Designing a minibinder for a ribosomal-protein-alanine N-acetyltransferase

The target is ribosomal-protein-alanine N-acetyltransferase from Flavobacteriales.

Target sequence: MTEIRLEKYQSTDFEEYFSLVSDDEIMKYITGKGLNKDEAGKKFLSILRQSSVDAQLGYFKVFETSTNILLGDCKIVYNTHLERSLEIGYLLKKEFWQKGIGTLICAELIKGAREKFSDFKIIAIIDPENIPSRKLLEKFGFESYWKGIENDIPTEKLKMK

Starting binder: MKTFLDFLNDLEDELEKIPDKEKPYTPEWIDKAVADLGDDDPFPGMTVAEFLEFIKKIKKEIQ

Modelled complex:
């Protein structure tokens, strides 16, 4: 049985972060292609800021517990476009797709949110063509509340009831 | 950029050129990939001076 461990990104973790977000397939539904180093640097600075505002919020590396292998990362952060809401998301290395790991990550993030932020809404934002992510979110009770185009990117927003 | 520290050094140099350190600063380099619906401005209302302090704190942690 796969067990995961979440560890918040530290300022010394840029290369681990870059190893994930530089990959075209991982970033397919986010930016369309992997980030170059300058783009990743800008985003990583943003990540460090967002991770500093609360012990339970921010961006986290996801490790497989028994092997200490980096599987991907995840986030739970404030969303300012919907009042009293948190956004969750994750990225996985391609070799770890379709193995139930996304379900483990989502469960951990929701559990953390309910412990401290029980009156906050939880949202996720996906590319509507990302069918596996939609199915996973629907399993956790997320329902679409908006679908359209933002910044020339097809976008769907889902909220947990 | 060669390293994340190099990126921070370059950004610090850019911010130091801004004369009014007390004005709010929103980095113009935020792109669509970083500024999607769930990835808000990470420095809302942060002054140039506060941004510089944050960068210096991170550099200290790396070094």
């Amino acid at each position: 049985m796969t067990e995961i461990r979440l560890e918040k990104y530290q300022s010394t973790d840029f290369e681990e972060y870059f190893s994930l977000v530089s990959d075209d397939e991982i970033m397919k539904y986010i930016t369309g292609k992997g980030l170059n180093k300058d783009e990743a640097g800008k985003k990583f600075l943003s990540i460090l800021r967002q991770s500093s505002v609360d012990a339970q919020l921010g961006y986290f590396k996801v490790f497989e517990t028994s092997t200490n292998i980096l599987l991907g990362d995840c986030k739970i952060v404030y969303n300012t476009h919907l009042e009293r809401s948190l956004e969750i998301g994750y990225l996985l290395k391609k070799e770890f797709w379709q193995k139930g790991i996304g379900t483990l990550i989502c469960a951990e993030l929701i559990k953390g949110a309910r412990e401290k932020f029980s009156d906050f809404k939880i949202i996720a934002i996906i590319d509507p063509e990302n069918i596996p992510s939609r199915k996973l979110l629907e399993k956790f009770g997320f329902e679409s509340y908006w679908k359209g185009i933002e910044n020339d990117i097809p976008t769907e927003k889902l909220k947990m009831k | 950029m060669k390293t994340f520290l190099d990126f921070l050094n370059d950004l610090e140099d850019e911010l130091e050129k801004i004369p009014d350190k007390e004005k709010p600063y929103t980095p113009e380099w935020i792109d669509k990939a970083v500024a999607d619906l769930g990835d808000d401005d990470p420095f809302p209302g942060m002054t140039v001076a506060e941004f510089l302090e944050f960068i210096k704190k991170i550099k200290k942690e790396i070094q």

Every structure here is a computed model of binder and target together, and every outcome is a prediction rather than a measurement.

1. What does A33L, in the binder's second helix, do to binding? Predicted affinity rises. Ala33 has no steady contact with the target, whereas leucine reaches the target's Lys43, probably because a longer nonpolar side chain can lie along lysine's hydrocarbon stem. Binder Met46 loses touch with target Arg49. This candidate becomes the template, the design on which further swaps are made.

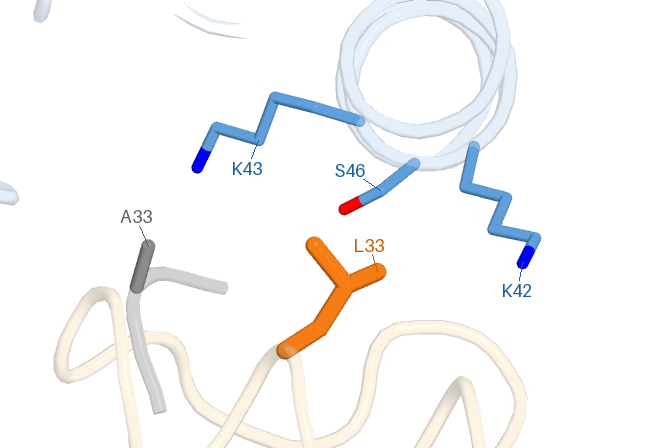
A33L, with the old side chain in gray overlaid on the new pose, the new one in orange, and target Lys42, Lys43 and Ser46 in blue. In every panel, a dashed line is a polar contact in that particular model; some don't hold up in repeat predictions, and the text doesn't count them.

2. Does trimming a carbon from the third helix with I58V matter? Computed binding stays about level, and the template is kept. Valine rests against target Leu48 just as isoleucine does, so the extra carbon seems dispensable. Elsewhere, binder Lys2 loses its backbone hydrogen bond to target Lys37.

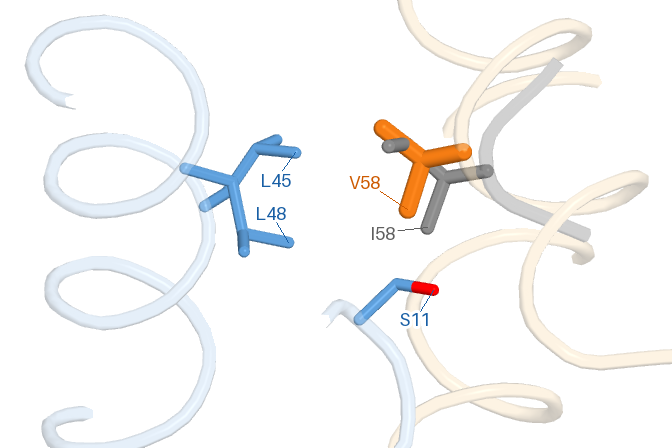
I58V beside target Ser11, Leu45 and Leu48.

3. What comes of adding a ring to the second helix with A35Y? The candidate is expected to bind about as well as the template, which stays. Ala35's backbone hydrogen bond to target Asn151 gives way to tyrosine leaning on the same residue, perhaps an even trade. Binder Met1 also gains contact with target Phe14, Asp38 and Gly41, to no evident benefit.

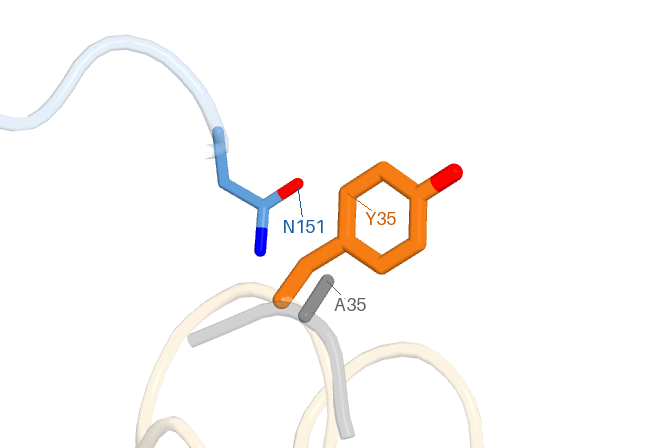
A35Y next to target Asn151.

4. How does I62R, near the end of the third helix, fare? Predicted affinity hardly moves, so Ile62 remains. Isoleucine touches target Ser11; arginine keeps that contact, hydrogen bonds to the serine's backbone and reaches target Thr12. Binder Glu61 meanwhile loses its own hydrogen bond to that serine.

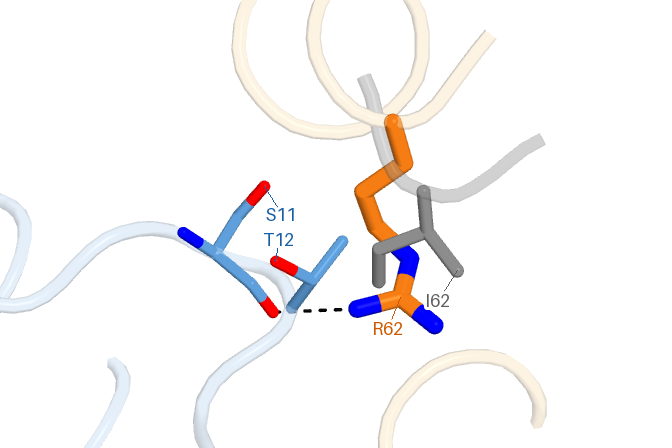
I62R with target Ser11 and Thr12.

5. What if F7Y adds a hydroxyl in the first helix? Computed binding is much the same, and the template stands. Phe7 lies across target Gly41, Lys42 and Leu45, and tyrosine still covers the glycine and lysine while letting go of the leucine. Binder Asp40 gains a hydrogen bond to target His81, and binder Lys2 loses its bond to target Lys37.

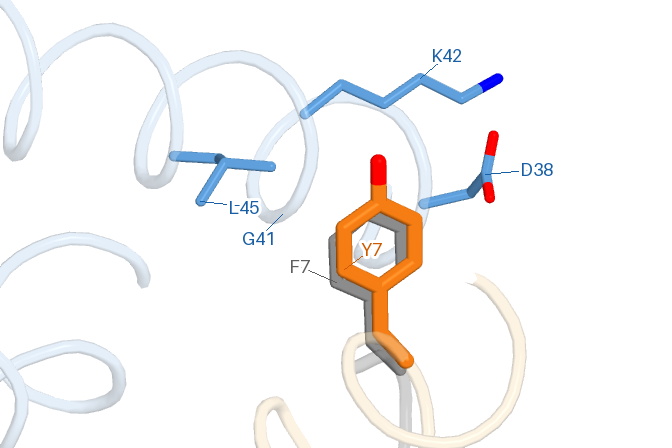
F7Y among target Asp38, Gly41, Lys42 and Leu45.

6. How does the second helix respond to L33P? Predicted affinity falls, so Leu33 stays. Leucine's contact with target Lys43 disappears, and proline finds no steady partner. Proline also lacks the backbone hydrogen that a helix uses for bonding, so it may disturb the local shape as well.

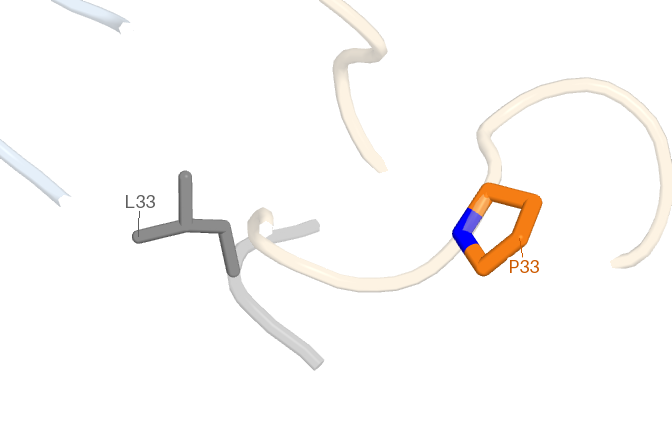
L33P with the old binder overlaid on the new pose, and no target residue near enough to draw.

7. Does M1F, at the binder's very tip, make a difference? Very little in computed binding, and the swap is set aside. Met1 touches target Lys37, and phenylalanine adds target Phe14. A contact made from a presumably mobile chain end may be worth little.

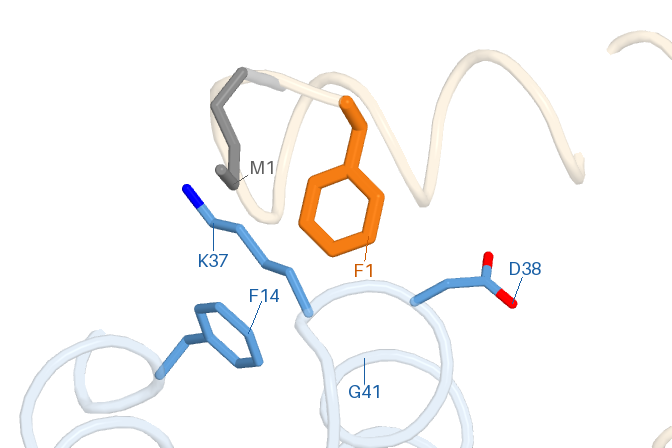
M1F near target Phe14, Lys37, Asp38 and Gly41, with the old binder overlaid on the new pose.

8. What happens with L37F in the second helix? This candidate is expected to be a stronger binder. Leu37 meets target Thr31 and Lys43; phenylalanine keeps both and extends to target Ile30 and Leu35. The larger ring plausibly fills a nonpolar patch that leucine only partly covers. Binder Met1 also gains target Phe14 and Gly41, while binder Phe43 leaves target Ser46. The template now carries A33L and L37F.

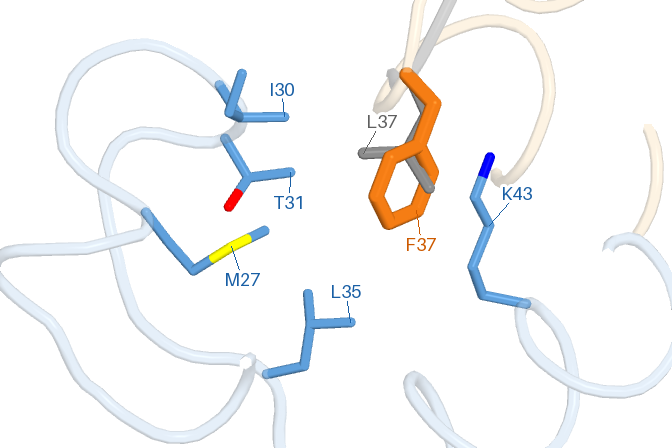
L37F among target Met27, Ile30, Thr31, Leu35 and Lys43.

9. What does D40A do in the loop after the second helix? Predicted affinity holds steady, and the template is unchanged. Asp40 hydrogen bonds to both the side chain and backbone of target Thr80, while alanine merely rests against it. Those bonds may only just repay the cost of taking aspartate out of water.

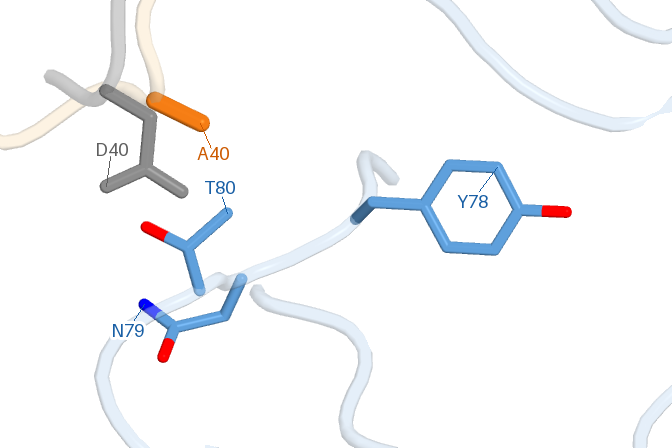
D40A beside target Tyr78, Asn79 and Thr80.

10. What follows from shortening an acid in the third helix with E61D? Computed binding barely shifts, so Glu61 is retained. Its hydrogen bond to target Ser11 is lost, as aspartate only grazes Ser11 and Thr12. Binder Phe51 also slips off target Leu45 without apparent cost.

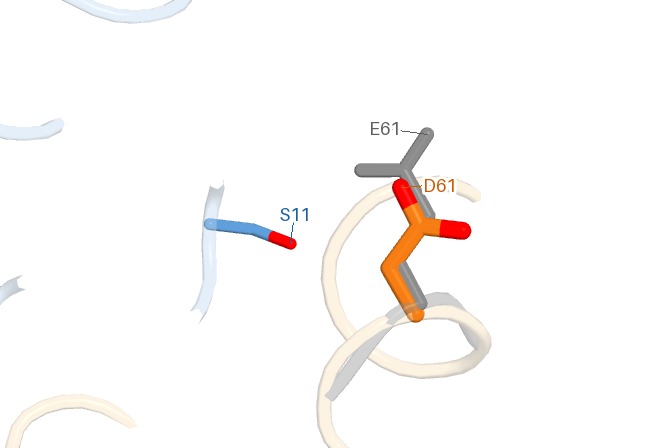
E61D next to target Ser11.

11. How does a negative charge in the second helix, from A35E, play out? The candidate is expected to be neither stronger nor weaker, and is not carried forward. Glutamate keeps alanine's backbone hydrogen bond to target Asn151 and also nestles against that residue. Binder Gly38 gains a backbone hydrogen bond to target His81, while binder Leu33 parts from target Lys43, so gains and losses may cancel.

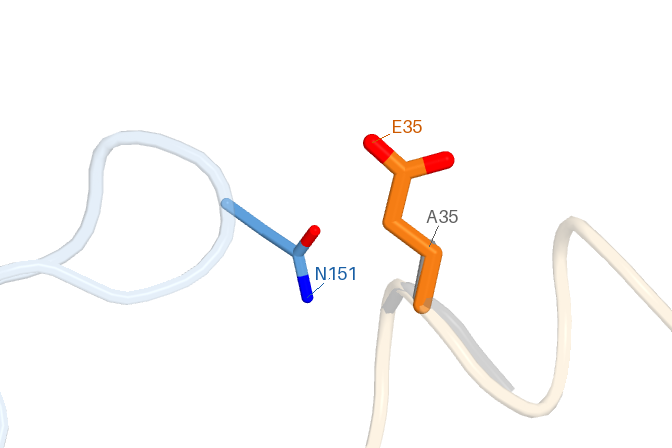
A35E with target Asn151.

12. Where does W29Q, early in the second helix, lead? Computed binding goes down sharply, and Trp29 stays. Tryptophan lies against target Lys42, whereas glutamine makes no lasting contact. Binder Leu33 also loses target Lys42 and Lys43, and binder Phe37 loses target Ile30. This spread suggests that the big ring helps seat the whole helix.

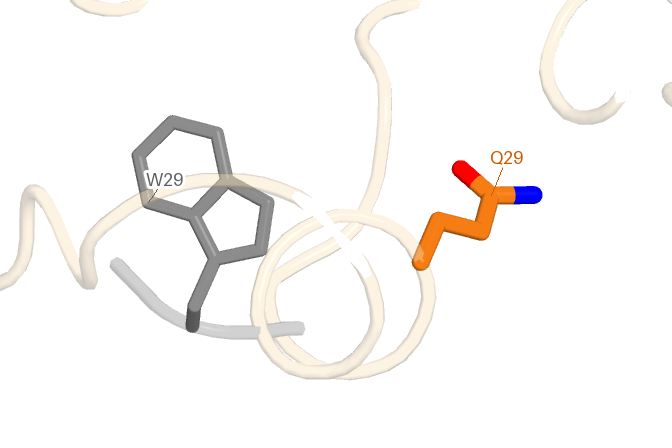
W29Q with the old binder superimposed on the new pose, and no target residue within drawing range.

13. Does removing a charge from the third helix with E61N change things? Predicted affinity is about the same, leaving the template as it is. Like aspartate, asparagine gives up the hydrogen bond and just brushes target Ser11 and Thr12, and binder Phe51 again leaves target Leu45. Neither Glu61's charge nor its bond appears essential.

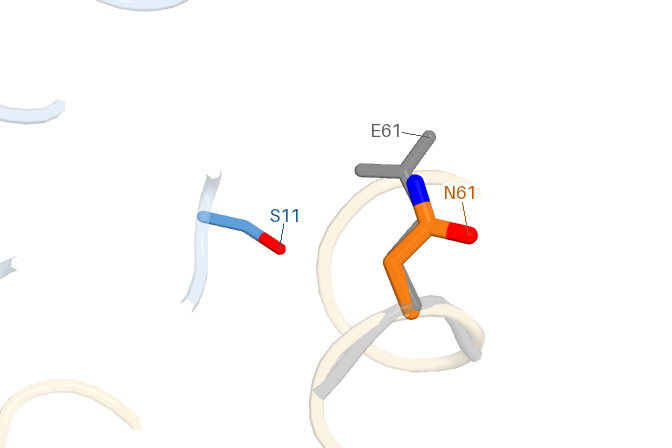
E61N beside target Ser11.

14. What is the effect of F4Y in the first helix? Computed binding stays roughly where it is, and Phe4 is kept. Phenylalanine sits among target Phe14, Gly41, Phe44, Leu45 and Leu48. Tyrosine still presses on Phe14, Gly41 and Phe44, but exchanges close packing with the leucines for hydrogen bonds to the target backbone at Gly41 and Leu45, apparently a fair trade.

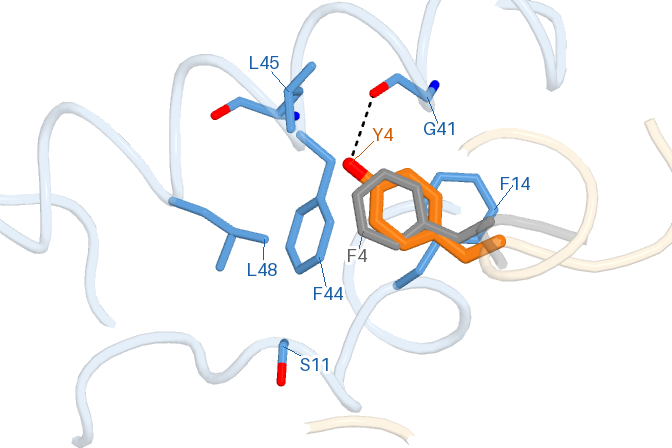
F4Y among target Phe14, Gly41, Phe44, Leu45 and Leu48.

15. What about P42Y, in the loop between the second and third helices? The candidate is expected to be a weaker binder and is dropped. Pro42 rests on target Ser46; tyrosine instead meets target Gln50 and makes a backbone hydrogen bond to target Arg49. Binder Asp40 loses its packing against target Thr80 and its bond to that residue's backbone. Since D40A sheds that bond harmlessly, a change in the loop's shape is a likelier cause.

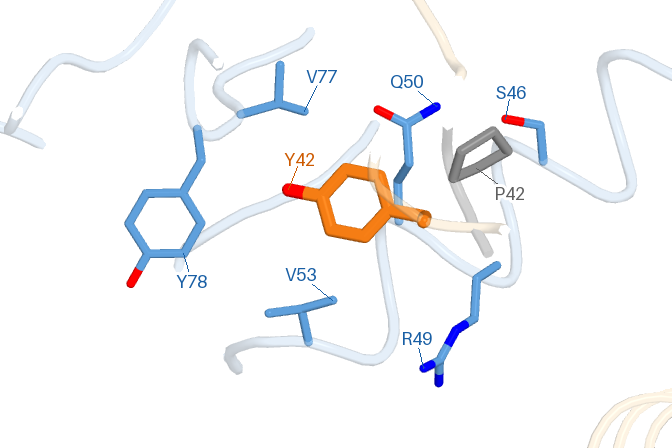
P42Y near target Ser46, Arg49, Gln50 and Tyr78.

16. How does a hydroxyl in the third helix, from F51Y, turn out? Predicted affinity falls, so the template keeps Phe51. Phenylalanine touches target Leu45, and tyrosine has no steady target contact. That loss alone does not explain the result, since both swaps of Glu61 also break this contact. The hydroxyl may be poorly suited to nonpolar surroundings.

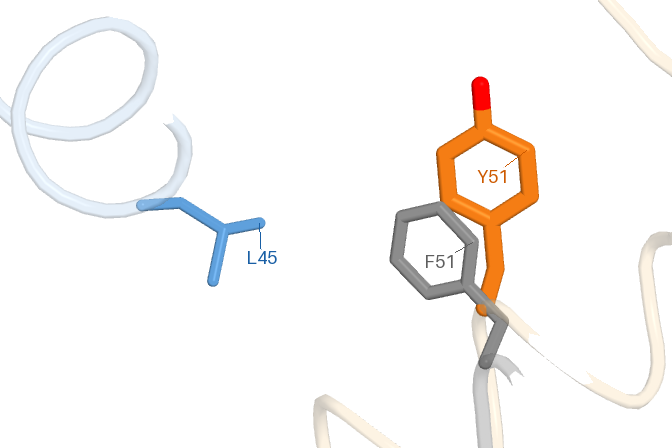
F51Y with target Leu45.

17. What if F7N puts a small amide in the first helix? Computed binding goes down, and the swap is discarded. Asparagine hydrogen bonds to the backbone of target Lys37 but abandons the ring's contacts with target Gly41, Lys42 and Leu45. Binder Met1 also loses target Phe14 and Gly41, and binder Phe4 loses target Leu45. The new bond seems a poor substitute for nonpolar cover.

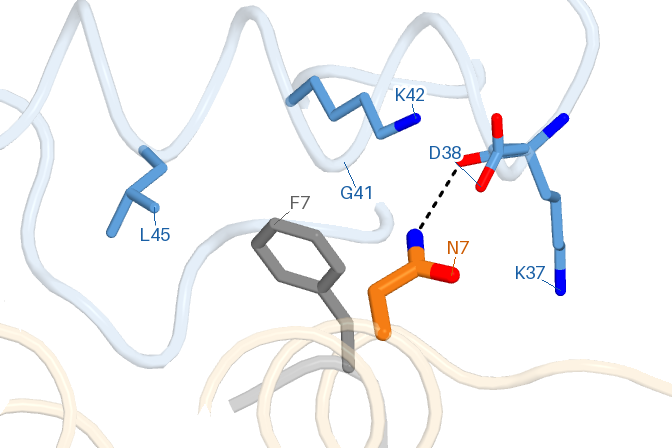
F7N beside target Lys37, Asp38, Gly41, Lys42 and Leu45.

18. And a branched side chain at the same spot, with F7I? Predicted affinity is essentially unchanged, as is the template. Of the ring's partners, isoleucine retains only target Gly41. Binder Leu8 takes up target Leu45 and binder Lys2 forms a salt bridge with target Asp38, though binder Met1 loses its contacts. Nonpolar bulk, with or without a ring, appears to suffice here.

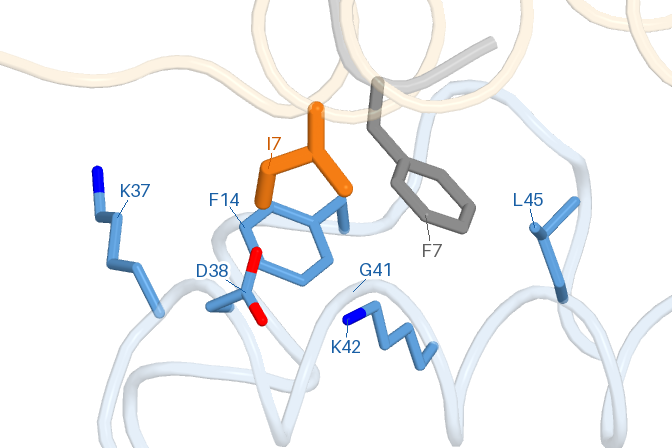
F7I among target Phe14, Lys37, Asp38, Gly41, Lys42 and Leu45.

19. What does an acid do there, with F7D? The candidate is expected to bind more weakly, so Phe7 remains. Aspartate gives up target Gly41, Lys42 and Leu45 and sits near the like charge of target Asp38. Repulsion may contribute, but neutral asparagine also lowers predicted affinity. Both leave the target's Gly41, which tyrosine and isoleucine still cover.

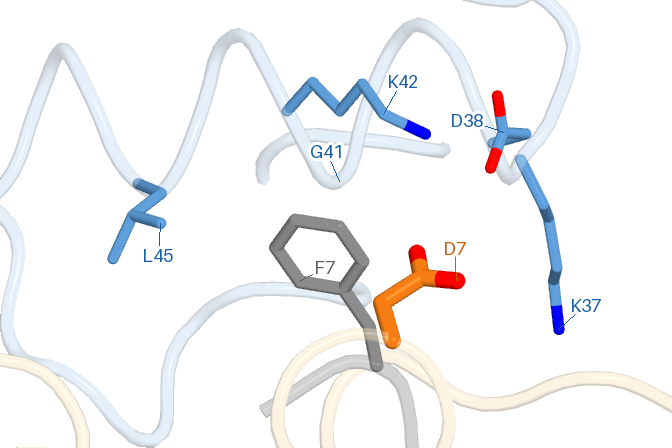
F7D near target Lys37, Asp38, Gly41, Lys42 and Leu45.

The best design is candidate 8, which carries A33L and L37F. It is expected to be a far stronger binder than the starting design, and its interface is modelled with confidence.

Final binder: MKTFLDFLNDLEDELEKIPDKEKPYTPEWIDKLVADFGDDDPFPGMTVAEFLEFIKKIKKEIQ

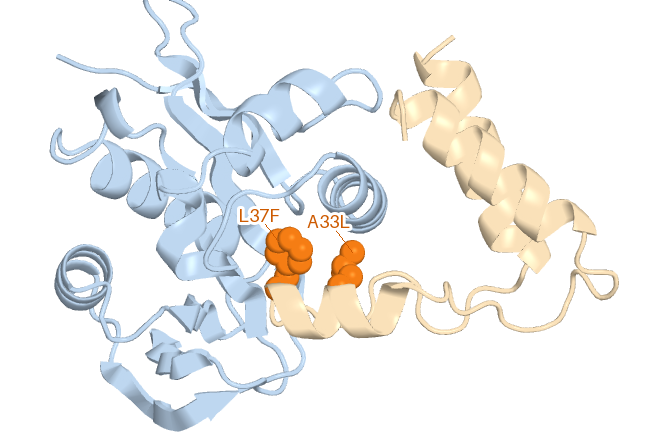
The final complex, with the target in pale blue, the binder in pale orange, and the side chains from A33L and L37F as orange spheres.

Against this target, the predictions favor large nonpolar side chains along the binder's second helix: Trp29 on target Lys42, Leu33 on target Lys42 and Lys43, and Phe37 reaching target Ile30 and Leu35. The target helix from Gly41 to Arg49 is further covered by binder Phe4, Phe7, Phe43, Phe51, Phe54 and Ile58, though Phe43 and Phe54 go untested. Binder position 7 does best with a bulky, mostly nonpolar residue over target Gly41. Position 4 accepts phenylalanine or tyrosine, while position 51 prefers phenylalanine.

The predictions disfavor glutamine in place of binder Trp29, proline at 33, tyrosine in place of Pro42, and small polar or acidic residues at 7. Adding or removing hydrogen bonds to target Ser11, Thr80 or Asn151 changes computed binding little, so what this target appears to reward is well-fitted nonpolar contact.